Interviewer: The target is the flagellar protein FliJ: MNYIERIYSELVDLKGTVNILQIEMKEINSKFEDILIKIRETEFNVSQSVEMYKRLQEFLQERRLLRAQIEEMEVQYEILGGDEQLKKYEKALDFKEVKKDREFKKDKKYYRDKKYYNNFREDLKEKAIDLYHIV

The starting binder is a nanobody: QVQLQESGGGSVQAGGSLRLSCVASGSISDIIITDWYRQAPGKQRELVAGIGKLGATRYGDFVKGRFTISRDNAKNTVYLQMDSLKPEDTAVYYCAALVTDEDGGFEKYWGHGTQVTVSS

Co-folded model of the target and the binder:
Amino acid sequence: MNYIERIYSELVDLKGTVNILQIEMKEINSKFEDILIKIRETEFNVSQSVEMYKRLQEFLQERRLLRAQIEEMEVQYEILGGDEQLKKYEKALDFKEVKKDREFKKDKKYYRDKKYYNNFREDLKEKAIDLYHIV
Amino acid sequence: QVQLQESGGGSVQAGGSLRLSCVASGSISDIIITDWYRQAPGKQRELVAGIGKLGATRYGDFVKGRFTISRDNAKNTVYLQMDSLKPEDTAVYYCAALVTDEDGGFEKYWGHGTQVTVSS
């Protein structure tokens, strides 16, 4: 797997990870709202109040941790170029797959396809500089 | 720090079903996503399904509702129920776990894989 394919794979994984964690953030926020409603509508004895406090502490810690994980991955995704860069990789890899290629030196179509490939390489150079600063 | 063991692979006829299992051990509380990937000969590894710590799920486009990922927390096991199997589902299936470390980094651990073969 070359560097372009490796970076593309990592970007896809990162986007997918952010998406699944954002779904989990919505779930935990919904459960938090349910806890607040229960507190408002229920009379607790001392023992029940202590248990509810412990549950609330656990939810707040989990929510805080999940938020930090999402923020870290979102920053990395945007630094790596985000959705725009993902689309550029997909386009370039489809071209490279088609032109991977025994016919490279035989075809006048090569001239047009080479220009497309070179444009992708210029974009990648810009992103590679950013990636080195991250790493 | 995390070990993953797949099981449940085997051979079935097209239209059949299999259930894969992935048992996790070690620092399992640090796992934030468990995924199933697959790789057929001569093809790139591709995501099949994933499940987050709180139960959110994801699926590869080719699944089209045929597979279901689930978890049994008491057994530290993630399952992949595969129904309506097709010959093109023939591949080695890998369990993978994404783990967070104390510095906010991430690391992926892989199982050894289990073979699934679907005959016409």

How does it sit?

Designer: Against FliJ's helices, with residues numbered sequentially along each chain rather than by an antibody scheme. The binder's CDR2 backbone, from Lys53 to Ala56, hydrogen-bonds to target Glu24, while Ile33, Ala56 and Arg58 gather around target Ile20. In CDR3, Leu98 and Phe106 rest on target Met73. Framework Tyr37 hydrogen-bonds to target Asp13, which also forms a salt bridge with binder Lys108. Every structure and binding change here is computed by a prediction model, not measured.

Interviewer: Binder Ile33 touches target Thr17 and Ile20, Lys53 bonds to Glu24, and Ala56 lies against Ile20, Ile23 and Glu24. Could you check whether I33A+K53R+A56F gives FliJ a stronger partner?

Designer: No, a far weaker one is predicted, with no reliable placement. Alanine may leave a gap at 33, or phenylalanine may crowd 56. The starting design remains the baseline, which changes only when a variant beats it.

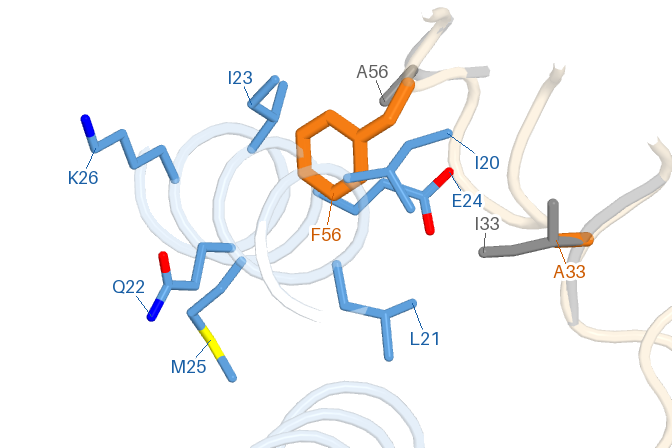
A56F and I33A on the earlier pose near target Ile20 and Glu24, with old side chains gray, new ones orange and target residues blue. These views use one predicted model apiece and draw its polar contacts as dashes; the description keeps to bonds found in a majority of the models.

Interviewer: Binder Gly50 grazes target Ile20, Leu54 contacts Glu24 and Ile28, and Thr100 brushes Gln69. What would you anticipate from G50A+L54A+T100K?

Designer: A steep predicted decline, and the model cannot settle on a pose. Shortening Leu54 plausibly removes hydrophobic cover from target Ile28, though that mutation isn't isolated.

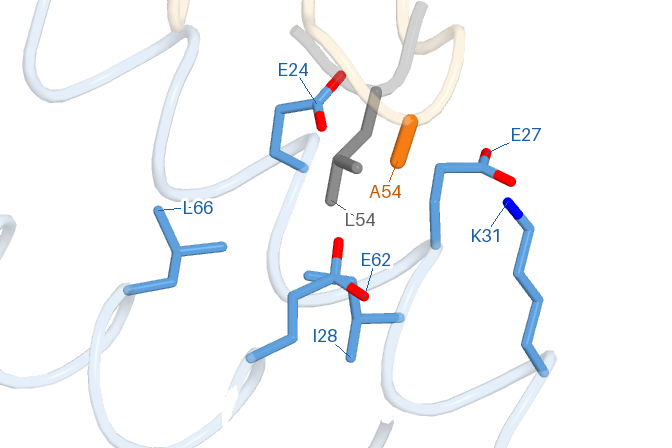
L54A beside target Glu24 and Ile28.

Interviewer: L54Y+T57R+R58K changes that leucine again, plus Thr57, which skims target Ile20, and Arg58, which leans on it. Stronger binder, weaker binder or no change?

Designer: A much weaker binder, as modelled. The nanobody shifts: Tyr54 meets target Glu10, Leu14 and Met73, Lys58 meets Arg6, and Arg57 finds no lasting partner. These contacts apparently don't make up for the original fit.

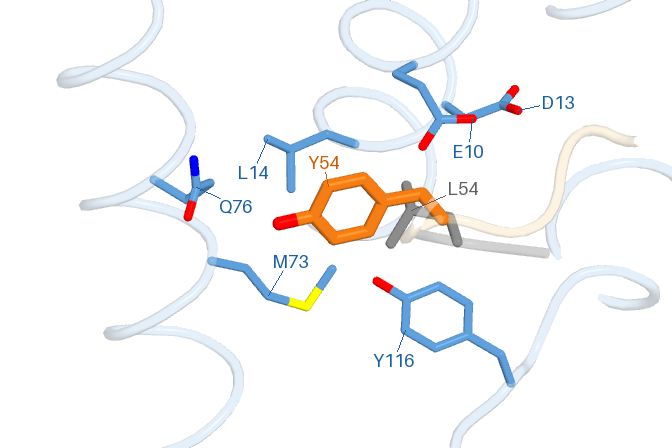
L54Y near target Glu10, Leu14 and Met73, with the old binder laid onto the new pose.

Interviewer: Binder Gly50 lies near target Ile20, Leu98 rests on Met73, and Gly104 grazes Glu72. Does G50F+L98I+G104A bind more tightly than the baseline?

Designer: No, predicted binding is far weaker, with no dependable pose. A ring may not fit at 50, and isoleucine's earlier branching could spoil the fit at 98.

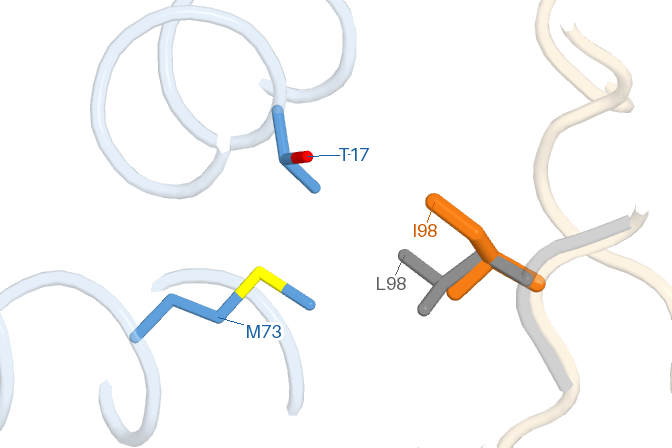
L98I on the earlier pose, near target Thr17 and Met73.

Interviewer: In CDR3, Thr100 brushes target Gln69, while Glu102 and Gly105 have no stable contacts. Does T100A+E102S+G105S give better affinity?

Designer: Yes, better predicted affinity, so this becomes the baseline. Ala100 still only brushes target Gln69 and neither serine engages, so their contacts don't explain the gain.

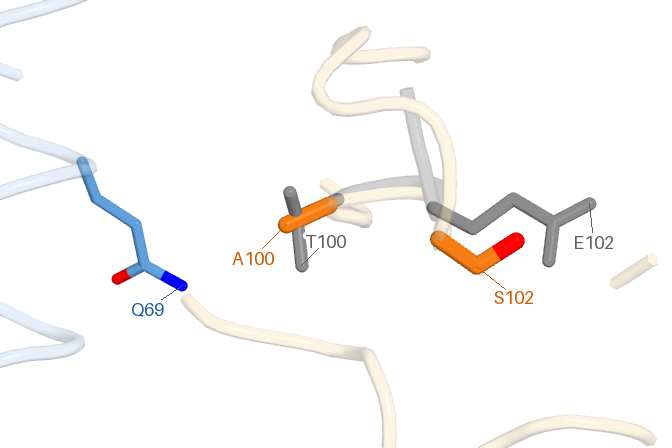
T100A and E102S with target Gln69.

Interviewer: Binder Leu54 covers target Glu24 and Ile28, Thr57 skims Ile20, and Lys108 pairs with Asp13. Would L54Q+T57Y+K108Y bind any differently?

Designer: Yes, far more weakly in the prediction, and its placement is uncertain. Glutamine is a polar replacement for a greasy contact, and tyrosine cannot form a salt bridge. Either could matter.

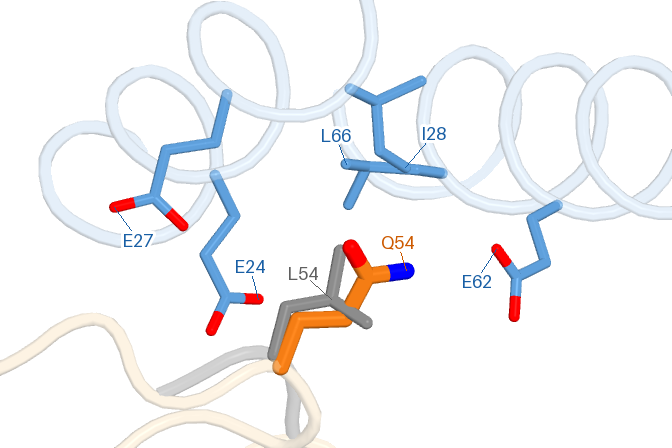
L54Q on the earlier pose, near target Glu24 and Ile28.

Interviewer: Binder Ile32 lightly touches target Leu21, Gln69 and Met73, and Lys53 bonds to Glu24. Arg58, still on Ile20, now also hydrogen-bonds to Gly16's backbone. Does I32Q+K53W+R58H make a stronger partner?

Designer: No, a much weaker one is expected. The pose changes, with Gln32 and Trp53 bonding to target Gln76, Trp53 also reaching Glu10 and Leu14, and His58 lying against Met1 and Arg6. As before, relocation seems a poor trade.

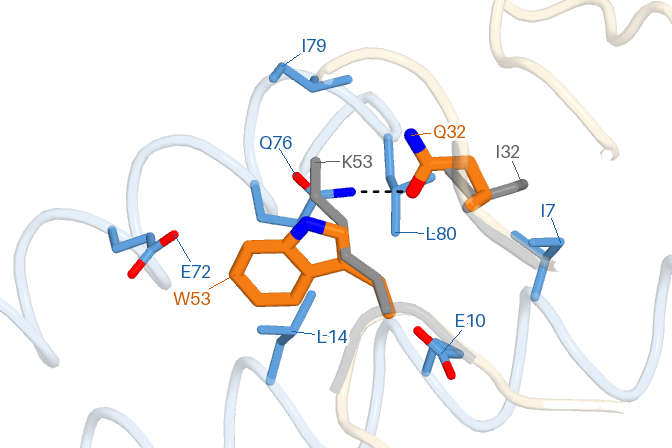
K53W and I32Q near target Glu10, Leu14 and Gln76, with the old binder laid onto the new pose.

Interviewer: Binder Ile33 now spans target Thr17, Ile20 and Leu21, Arg58 holds Gly16 and Ile20, and Phe106 covers Gln69, Glu72 and Met73. What do you expect of I33V+R58K+F106Y?

Designer: A large predicted decline. Val33 and Lys58 keep only target Ile20, and Tyr106 only Met73. Each swap is conservative, yet each sheds contacts, suggesting that exact shape matters here.

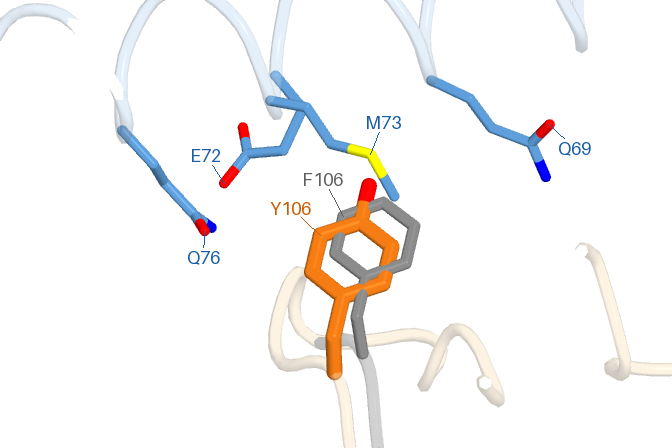
F106Y beside target Gln69, Glu72 and Met73.

Interviewer: Binder Gly52 grazes target Ile20 and Glu24, Ala56 touches both plus Ile23, and Asp103 has no steady partner. Is G52A+A56S+D103E stronger, weaker or unchanged?

Designer: Stronger, by prediction, and it is the new baseline. Ala52 nestles against target Ile20 and Glu24. Ser56 gives up Ile23 but adds a side-chain hydrogen bond to Glu24, while Glu103 has no steady contact. A methyl and a hydroxyl may be just enough to tighten this spot.

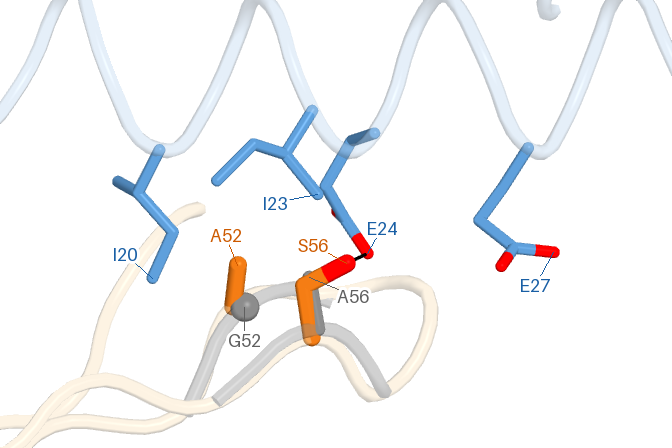
A56S and G52A beside target Ile20 and Glu24.

Interviewer: S56A+R58E+F106S alters that serine on target Glu24, the arginine on Gly16 and Ile20, and the ring over Gln69, Glu72 and Met73. Is binding tighter?

Designer: No, computed binding is far weaker, without a trustworthy pose. Earlier baselines accommodated Ala56, so I suspect the charge reversal at 58 or the missing ring more.

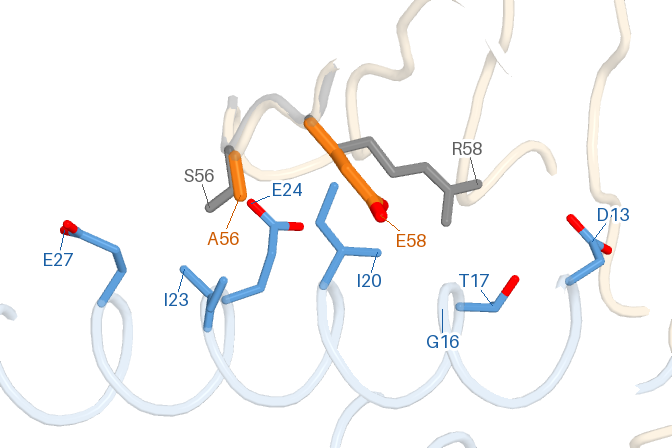
S56A and R58E on the earlier pose, near target Gly16, Ile20 and Glu24.

Interviewer: Binder Ala52 and Ser56 sit against target Ile20 and Glu24, and Leu54 against Glu24 and Ile28. Does A52Y+L54I+S56K improve affinity?

Designer: No, predicted affinity is much poorer, and no clear pose emerges. Bulky side chains at 52 and 56 could push the CDR2 backbone off target Glu24.

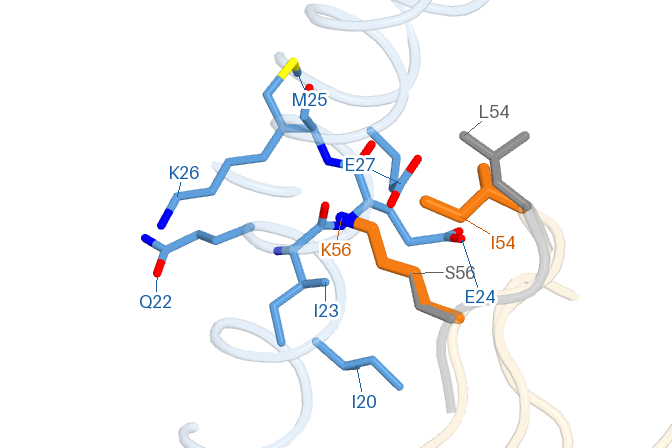
S56K and L54I on the earlier pose, near target Ile20 and Glu24.

Interviewer: Would A52R+F106T+K108R make a difference? It replaces the alanine on target Ile20 and Glu24, the ring on the Met73 patch, and the lysine paired with Asp13.

Designer: Yes, it is modelled to bind far more weakly, with no convincing placement. Position 108 stays positive, so crowding at 52 or lost packing at 106 seems likelier.

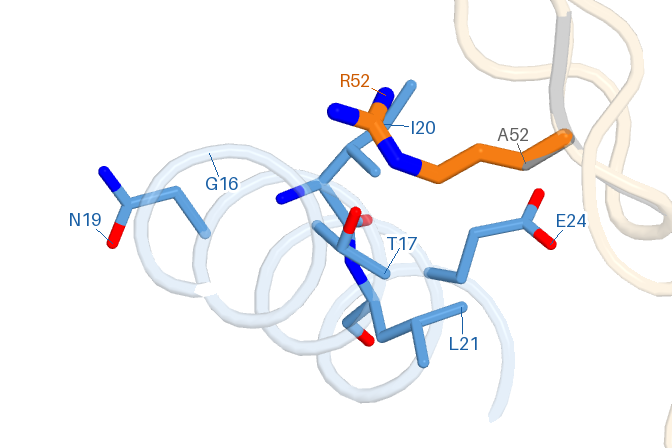
A52R on the earlier pose, near target Ile20, Leu21 and Glu24.

Interviewer: Binder Ile32 skims target Leu21, Gln69 and Met73, Asp101 has no lasting contact, and Gly104 grazes Glu72. Could you check whether I32L+D101L+G104R is a stronger partner?

Designer: Yes, a stronger one is predicted, and it takes over as baseline. Leu32 settles against target Leu21 and Gln69, Arg104 packs against Glu72 and forms a salt bridge with it, and Leu101 stays unengaged. Better hydrophobic fit and complementary charge may both help.

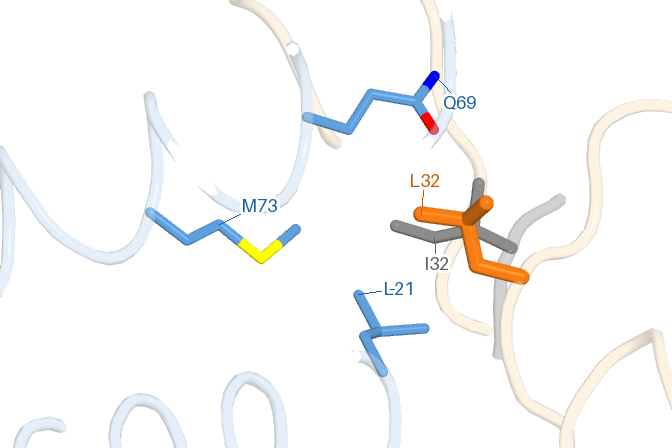
I32L beside target Leu21, Gln69 and Met73.

Interviewer: Binder Ile33 covers target Thr17, Ile20 and Leu21, Glu103 now rests on Ala68, and Arg104 pairs with Glu72. What would you anticipate from I33F+E103W+R104E?

Designer: A sharp predicted decline, with the pose unresolved. Glu104 would probably repel target Glu72, and the aromatic rings may be too large.

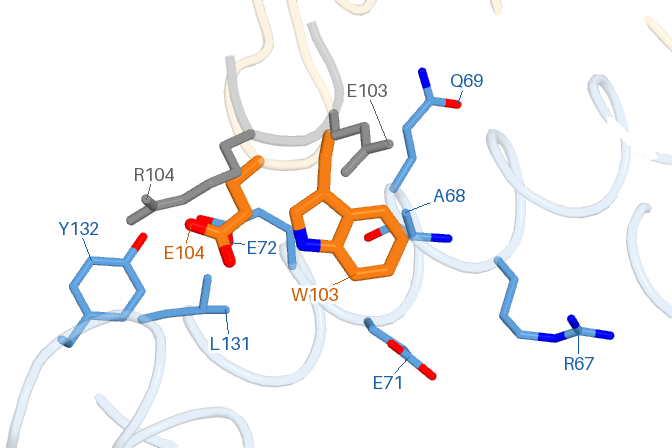
E103W and R104E on the earlier pose, near target Ala68 and Glu72.

Interviewer: R58D+E103I+R104E changes the binder's contacts with target Gly16 and Ile20, with Ala68, and with Glu72. Which bin: stronger, weaker or no change?

Designer: Far weaker, the model says, and it cannot place the binder reliably. Both arginines become acids facing an acidic site, a plausible mismatch, although neither is changed alone.

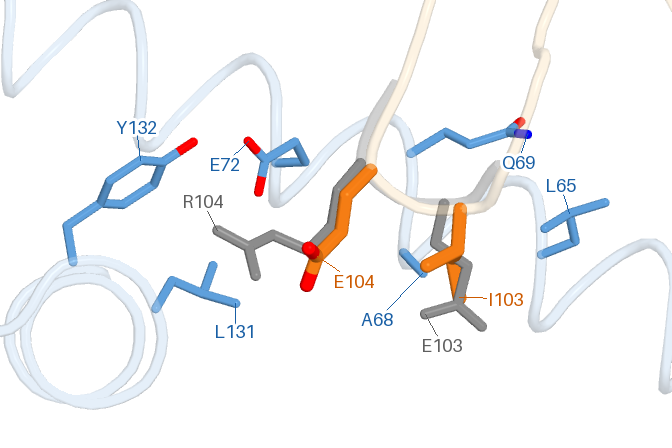
E103I and R104E on the earlier pose, near target Ala68 and Glu72.

Interviewer: Binder Gly55 bonds through its backbone to target Glu24, Arg58 to Gly16's backbone, and Arg104 pairs with Glu72. Does G55L+R58K+R104A bind more tightly?

Designer: No, expected binding is much weaker, with no firm pose. Alanine cannot keep the salt bridge, and the CDR2 turn may need glycine's flexibility.

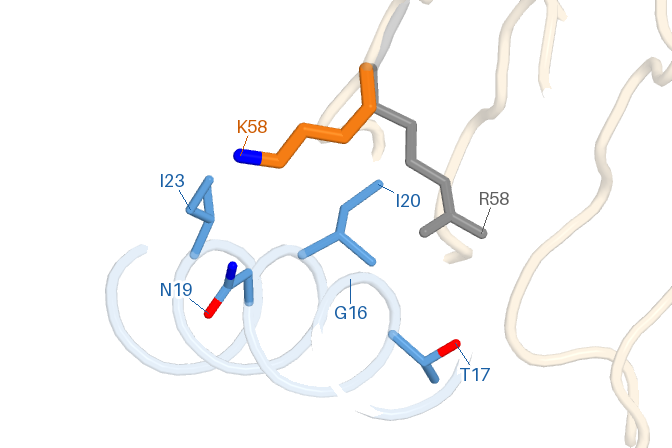
R58K on the earlier pose, near target Gly16 and Ile20.

Interviewer: Binder Leu32 touches target Leu21 and Gln69, Ile33 touches Thr17, Ile20 and Leu21, and Arg58 holds Gly16 and Ile20. Does L32M+I33L+R58L give better affinity?

Designer: No, poorer predicted affinity, though the drop is milder than the others. Met32 and Leu33 both lose target Leu21, and Leu58 packs against Ile20 and Ile23 without the Gly16 bond. Target Asp13 trades its bonds to binder Tyr37 and Lys108 for a salt bridge with Arg45. Staying hydrophobic apparently doesn't preserve the whole fit.

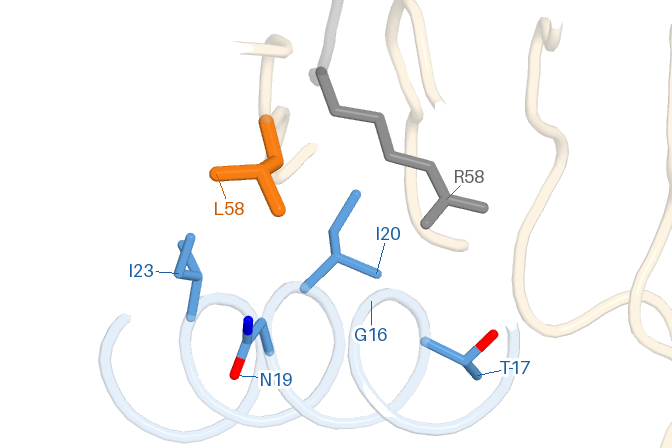
R58L beside target Gly16, Ile20 and Ile23.

Interviewer: Which design comes out best overall?

Designer: The one carrying I32L+G52A+A56S+T100A+D101L+E102S+D103E+G104R+G105S. It is predicted to bind far better than the start, with a confidently modelled interface.

Its sequence is: QVQLQESGGGSVQAGGSLRLSCVASGSISDILITDWYRQAPGKQRELVAGIAKLGSTRYGDFVKGRFTISRDNAKNTVYLQMDSLKPEDTAVYYCAALVALSERSFEKYWGHGTQVTVSS

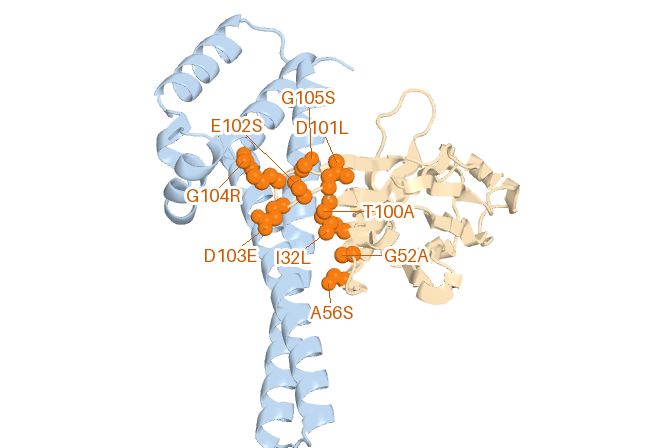
The final complex, with the target pale blue, the binder pale orange and side chains that differ from the start as orange spheres.

Interviewer: So what does FliJ want from a binder?

Designer: The predictions favor a CDR2 backbone held against target Glu24, with small Ala52 and Ser56, flexible Gly55, and Leu54 covering target Ile28. They favor fitted hydrophobic side chains: Leu32 and Ile33 on the target's Ile20 and Leu21 patch, and Phe106 over Met73. Around these, Arg58 bonds to target Gly16, Arg104 pairs with Glu72, and Tyr37 and Lys108 hold Asp13.

They disfavor bulk at binder positions 52 and 56, acids at 58 and 104, and even close substitutes for Ile33, Leu54, Arg58 or Phe106. Because the mutations always come in groups, each single-position preference remains an inference.